A tyrosine on a loop between two helices marks this site on the YhcG N-terminal domain-containing protein, our target. A largely hydrophobic surface runs from it toward an arginine and several asparagines. The binder is an 86-residue minibinder that meets the site mainly through its third helix. All structures and binding outcomes here come from computation, and none has been measured.

Target sequence: MKKTKNKSKALTTSAGKEPAKTGALFKDVRSMIEEARLAVAVTVNAGLTMLYWKVGKRIYQEILQRDRAEYGAQIVSSLGRQLSIEYGNGFAEKNLRRMIQFAEIYHDEKIVVSLIRQLRSIA

Starting binder sequence: SRKKKIARLEKRMKKLAKKGLKITGDPDKYKEMREVIRKIRELIKQSKGLSKELNRLLTFLAYMFQMILMVGEDRYEKQMKRKGLN

Co-folded model of the target and the binder:
């Protein structure tokens, strides 16, 4: 008896005319898809931004702790090689240097979080 | 006036932010993301001396998109090489 109770009413009573109705339906579904895609992309963007900032901050702190420019160049190069083996070229030296610069300019995590929040409110 | 210039820059920033956010992580859109970043950098120049807050937001936006683009491009190039072996 459960099988017959799952049947809902058929939706349409005007079967046989479909081209004009499809346009409005298409626009509505497209809007739903684009809104969901944007929400996911914003979340991914925020997560990646925080990751790259945190990586840069940690390396920057390490370099400052040693107080030597030659040490900074060696550690970034060595870390980039090691990370590239495990995580790919996205963490090669050139990208690590960009992450360090990012953390130099935006030195406080609270500032970074606030800026991300401001930019997400635009979307 | 100064107020009008700031409002125009904010409107352009919002458009670029939405565009860059929509294409974040899309390997088919890396060239489009480069264009977005270039345009944001033009707005950074225009905002200097006009609005400190707007300049800061634009600068952060450019760094955010640039970082994601550079990391993503390196992964994209690897994927294209694997497919090219087919």
């Amino acid at each position: 008896m459960k099988k017959t109770k799952n049947k809902s009413k058929a939706l349409t009573t005007s079967a046989g005319k479909e081209p004009a109705k499809t346009g409005a339906l298409f626009k509505d579904v497209r809007s739903m898809i684009e809104e969901a895609r944007l929400a996911v992309a914003v979340t991914v963007n925020a997560g990646l931004t925080m990751l790259y900032w945190k990586v840069g901050k940690r390396i920057y702190q390490e370099i400052l702790q040693r107080d030597r420019a030659e040490y900074g160049a060696q550690i970034v190069s060595s870390l980039g090689r090691q990370l590239s083996i495990e995580y790919g070229n996205g963490f090669a030296e050139k990208n690590l240097r960009r992450m360090i610069q990012f953390a130099e300019i935006y030195h406080d995590e609270k500032i970074v979080v606030s800026l991300i929040r401001q930019l997400r409110s635009i979307a | 006036s100064r107020k009008k210039k700031i409002a125009r820059l904010e409107k352009r920033m919002k458009k670029l932010a939405k565009k860059g956010l929509k294409i974040t992580g899309d390997p088919d859109k890396y060239k489009e993301m480069r264009e977005v970043i270039r345009k944001i950098r033009e707005l950074i120049k225009q905002s200097k001396g006009l609005s400190k807050e707007l300049n800061r937001l634009l600068t952060f936006l450019a760094y955010m998109f640039q970082m994601i683009l550079m990391v993503g491009e390196d992964r994209y190039e690897k994927q294209m090489k694997r497919k090219g072996l087919n």

Mutations are always in the binder. Each mutant is compared with the parent sequence, the best design so far, and its mutations carry forward only if it improves on that parent.

## Mutant 1

Problem: Is it correct that T59->I + F60->D outperforms the parent sequence in binding?

Solution: No, it is predicted to underperform badly. Binder F60 nestles among target F102, Y106, V112, L115, I116 and L119. Aspartate keeps only Y106 and L115, and burying its charge there is probably costly. Binder position 59 loses just a glancing contact with target Y106.

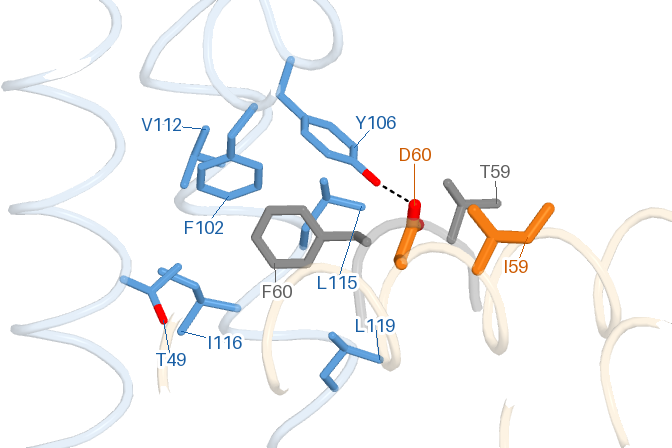
T59->I + F60->D near target F102, Y106 and L115, with old side chains gray, new ones orange and target residues blue. Each close-up shows one of several predicted models, with close polar atoms joined by dashes; the discussion ignores those that don't recur across predictions.

## Mutant 2

Problem: Which way does affinity move with F60->W + M67->R?

Solution: Sharply downward, in the prediction. The binder cannot be placed reliably, so there are no new contacts to read. Tryptophan may be too bulky for the pocket around target F102, and arginine may be repelled by target R98.

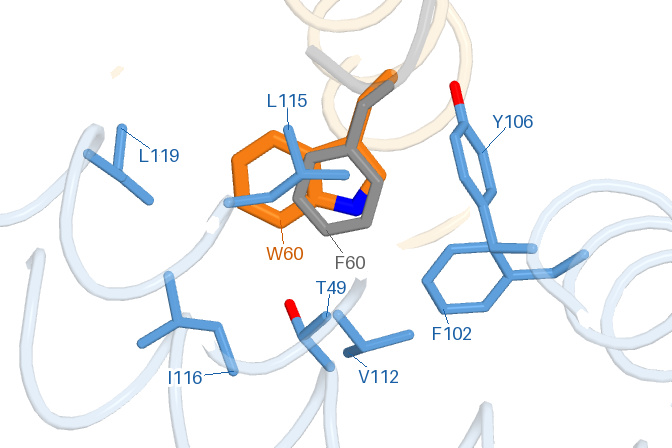
F60->W with target F102, Y106 and L115.

## Mutant 3

Problem: True or false: Y63->F changes binding very little.

Solution: True, as modelled. The ring stays against target F102 and I105 and trades Q101 for Y106, suggesting that its hydroxyl is dispensable.

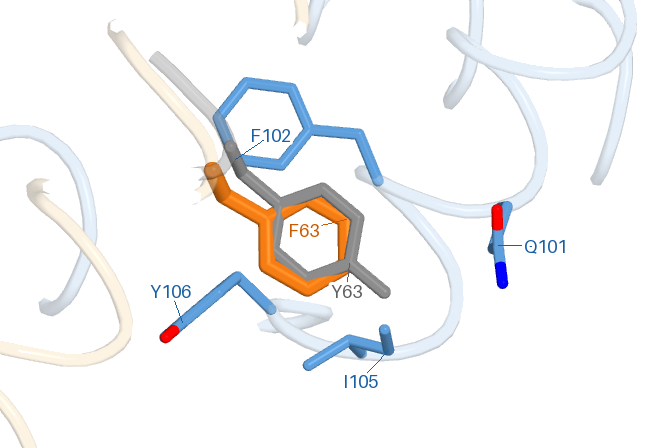
Y63->F beside target Q101, F102, I105 and Y106.

## Mutant 4

Problem: Does T59->V + I68->Q leave the target more firmly bound?

Solution: No, about as firmly, by prediction. Valine leans on target Y106. Glutamine gives up isoleucine's contact with target L48 but hydrogen-bonds to N45, so gains and losses may cancel.

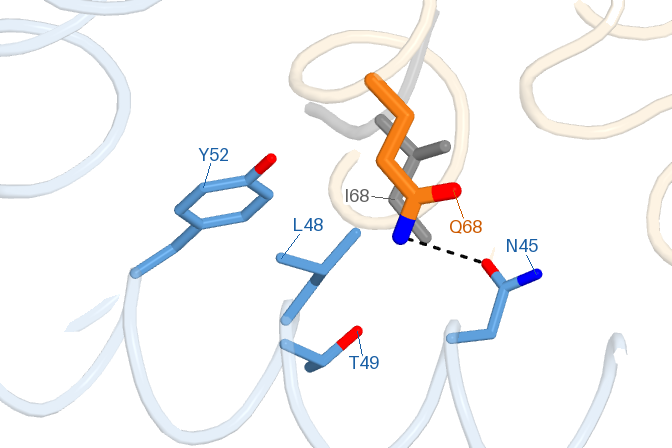
I68->Q near target N45 and L48.

## Mutant 5

Problem: Can we say that K22->Y + F60->I outperforms the parent sequence?

Solution: No, its computed binding is weaker. The new tyrosine rests on target L38, but isoleucine loses target V112, I116 and L119 and the backbone hydrogen bond to Y106. A branched side chain probably fills this pocket less well than a phenyl ring.

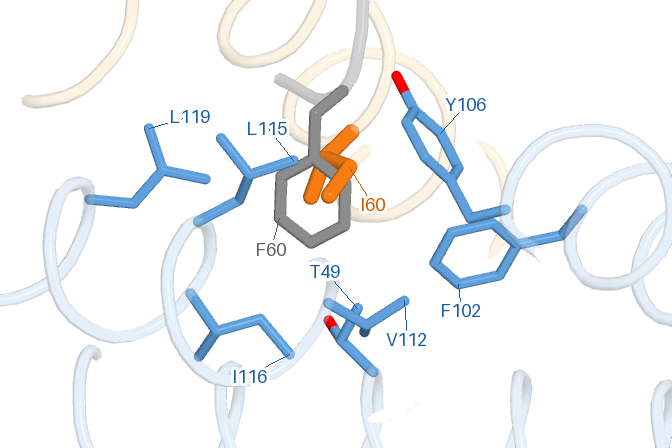
F60->I among target F102, Y106, L115 and L119.

## Mutant 6

Problem: Where does affinity go with K14->E + Y63->F?

Solution: Nowhere much, according to the model. Binder residue 14 touches target I122 with either charge, presumably through its carbon stem. Binder F63 keeps tyrosine's partners and adds target Y106.

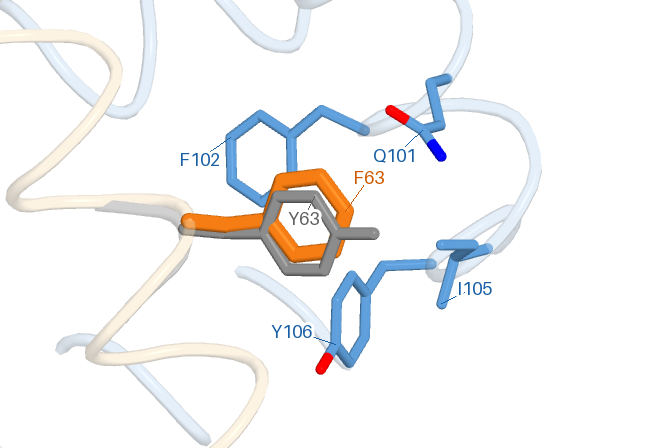
Y63->F with target Q101, F102, I105 and Y106.

## Mutant 7

Problem: True or false: T24->S makes little difference to binding.

Solution: False; predicted binding improves greatly, and this becomes the parent sequence. In the loop after the binder's first helix, serine keeps the hydrogen bond to target N45 without pressing against it. Binder L21 gains target A41 and L119, while binder L61 loses its hold on L119 and binder F60 trades target V112 for T49. Shedding threonine's methyl group may let the first helix settle more comfortably.

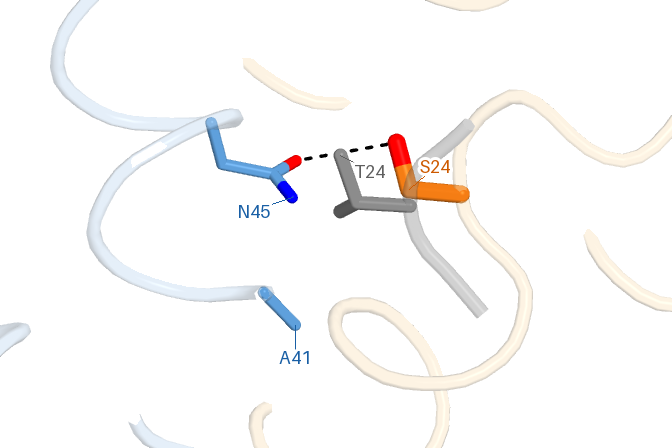
T24->S beside target A41 and N45.

## Mutant 8

Problem: Would you expect A17->V + M67->F to hold the target more firmly?

Solution: Yes, more firmly in the model, and both mutations carry forward. Valine keeps alanine's contact with target I122, which binder M13 now joins. Phenylalanine retains target Y52, R98 and M99 and adds F102, plausibly because a ring fits well between aromatic neighbours. Neither mutation can be credited alone.

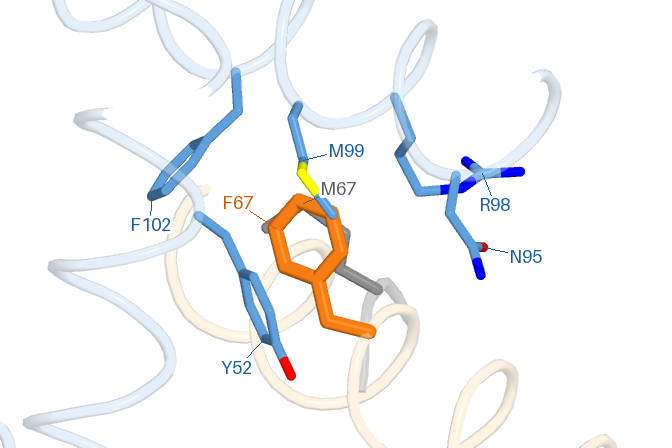
M67->F among target Y52, R98, M99 and F102.

## Mutant 9

Problem: Is it fair to say that F60->I + Q66->L binds better than the parent sequence?

Solution: No, it is predicted to bind far worse. Leucine lies against target R98 as glutamine does, but cannot offer it a polar group. Isoleucine swaps target T49 for V112 and keeps the ring's other partners, while binder Y63 loses target R98 and Q101. These shifts hardly explain so large a drop, though losing the ring is again a suspect.

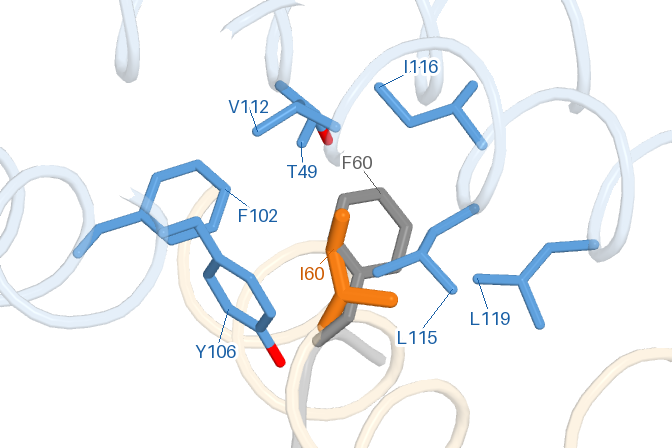
F60->I near target T49, F102, Y106 and V112.

## Mutant 10

Problem: In which direction does I44->V + I68->A move affinity?

Solution: Neither; predicted affinity stays about level. Binder position 44, on the second helix, has no lasting target contact either way. Alanine only grazes target N45, but binder M64 now meets that asparagine, perhaps standing in for the missing isoleucine.

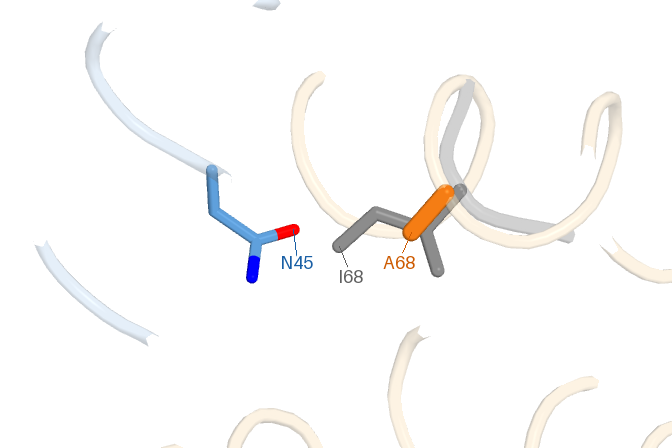
I68->A beside target N45.

## Mutant 11

Problem: True or false: K18->F + L61->M leaves binding much the same.

Solution: True, by prediction. Phenylalanine firms up a faint contact with target L38, and methionine does likewise with L119. Binder M13 and L57, however, let go of target I122 and L115 respectively, which may offset the gain.

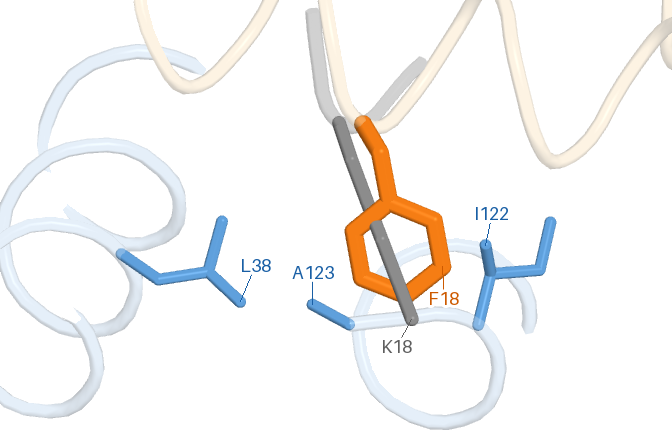
K18->F near target L38, I122 and A123.

## Mutant 12

Problem: Do you think Y30->R + I68->A leaves the target bound more firmly?

Solution: Yes, the computed hold is firmer, and both mutations enter the parent sequence. Binder M64 again meets target N45 as position 68 shrinks, and binder E77 hydrogen-bonds to target N89, a bond also present in mutant 11. Comparison with mutant 10 hints that the arginine helps, but position 30 makes no stable target contact before or after, so the contacts leave the gain unexplained.

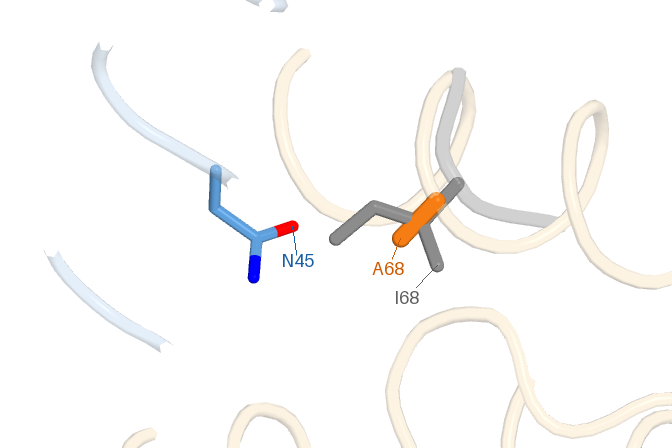
I68->A with target N45.

## Mutant 13

Problem: Is it correct that V17->L + Q66->E outperforms the parent sequence?

Solution: No, predicted binding is on par. Leucine extends beyond target I122 to L119 and A123, and glutamate forms a salt bridge with target R98. Yet binder R41 now sits near that same arginine, and repulsion may eat into the benefit.

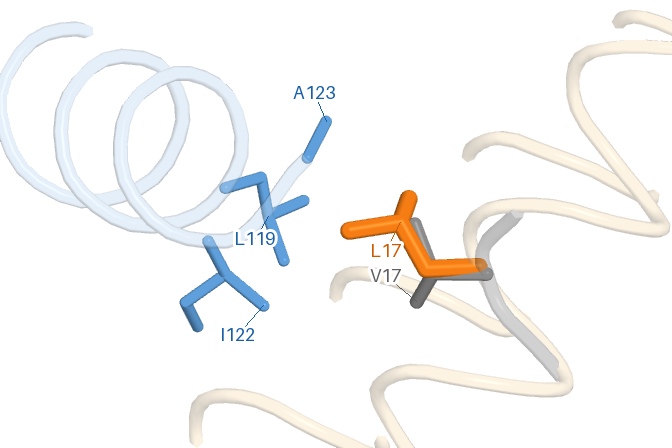
V17->L beside target L119, I122 and A123.

## Mutant 14

Problem: Which way does K14->V + L57->Q shift affinity?

Solution: It stays roughly put in the model. Valine preserves the contact with target I122, although binder M13 loses its own. Glutamine remains on target L115 and hydrogen-bonds to Q118, which may compensate for replacing a hydrophobic side chain.

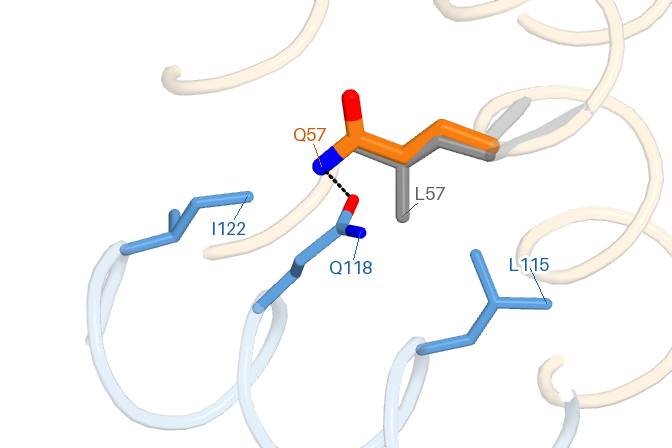
L57->Q near target L115, Q118 and I122.

## Mutant 15

Problem: True or false: T59->I + Y63->F hardly alters binding.

Solution: True, as computed. Isoleucine rests on target Y106 as threonine does, and phenylalanine adds Y106 to tyrosine's partners. Tolerance of T59->I here suggests that F60->D drives the loss in mutant 1.

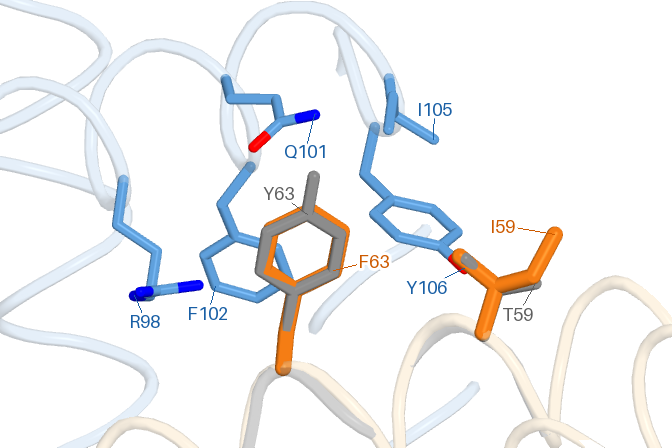
T59->I + Y63->F beside target F102, I105 and Y106.

## Mutant 16

Problem: Is the target held more firmly with Y63->F + V71->R?

Solution: No, about as firmly, the model says. Phenylalanine again adds target Y106. Where valine only brushes target L48 and Y52, arginine lies along L48 and hydrogen-bonds to N45 and Y52. Binder M70 meanwhile leaves target Y52, G90 and M99 for R98, possibly cancelling the benefit.

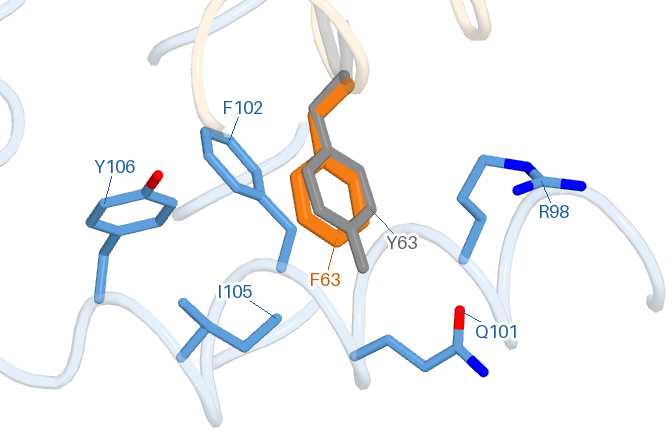
Y63->F among target R98, F102, I105 and Y106.

## Mutant 17

Problem: Can we say that L57->F + Q66->E beats the parent sequence?

Solution: No, their expected binding is comparable. Phenylalanine spreads from target L115 to Q118, L119 and I122, and glutamate pairs with target R98. Against that, binder R41 again approaches the like-charged R98, and binder M13 and M70 lose target I122 and Y52 respectively, so the changes may balance.

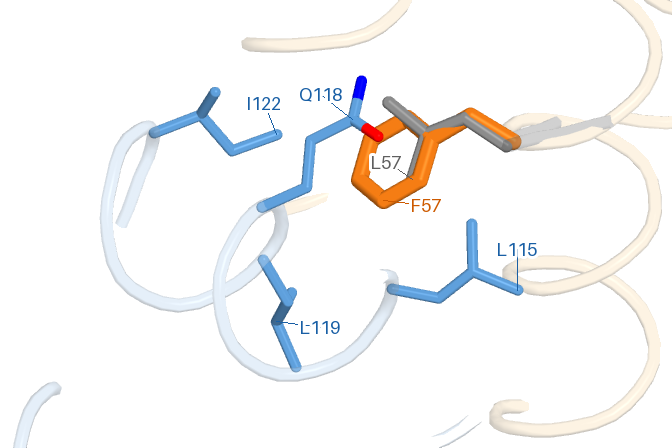
L57->F near target L115, Q118, L119 and I122.

## Mutant 18

Problem: Where does N55->L take affinity?

Solution: Essentially nowhere, by prediction. Although position 55 lies on the binder's third helix, neither side chain engages the target steadily.

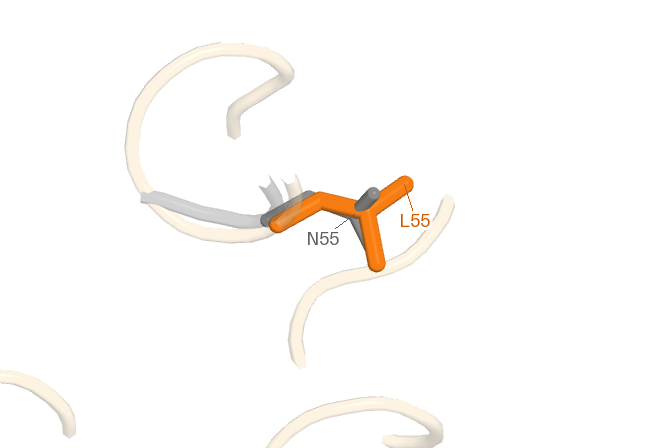
N55->L, with no target residue close enough to draw.

## What the target asks of a binder

The best design is mutant 12, carrying A17->V + T24->S + Y30->R + M67->F + I68->A. It is predicted to bind far better than the start, with a confidently modelled interface.

Final binder sequence: SRKKKIARLEKRMKKLVKKGLKISGDPDKRKEMREVIRKIRELIKQSKGLSKELNRLLTFLAYMFQFALMVGEDRYEKQMKRKGLN

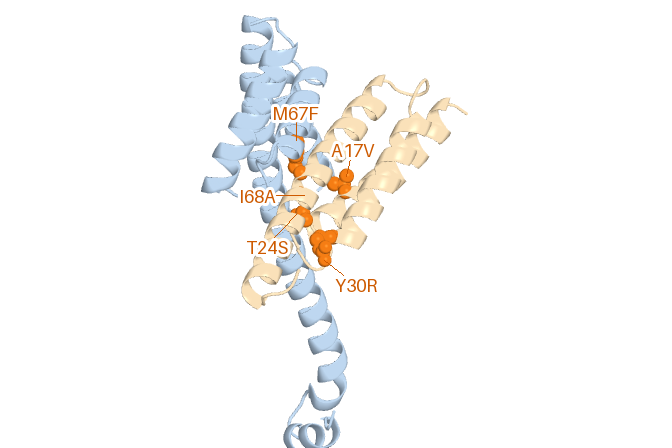
The final complex, with the target pale blue, the binder pale orange and side chains that differ from the start as orange spheres.

The predictions favor an aromatic face on the binder's third helix: F60 against target F102, Y106 and L115, tyrosine or phenylalanine at 63 against target F102 and I105, and F67 among target Y52, R98, M99 and F102. Binder M64 and M70 extend this face. On the first helix, they favor aliphatic side chains, with V17 on target I122 and L21 on target L38, A41 and V42, though the gain with V17 is inseparable from that with F67. The clearest single preference is serine over threonine at binder position 24, hydrogen-bonded to target N45. Binder R30 and A68 are favored as a pair, for unclear reasons.

Above all, the predictions advise against replacing binder F60: every mutant that does so fares worse, although each carries a second mutation. Binder positions 14, 57, 59 and 68 accept varied side chains, while extra hydrophobic bulk at the rim or a salt bridge to target R98 brings no net predicted gain in the pairs tried.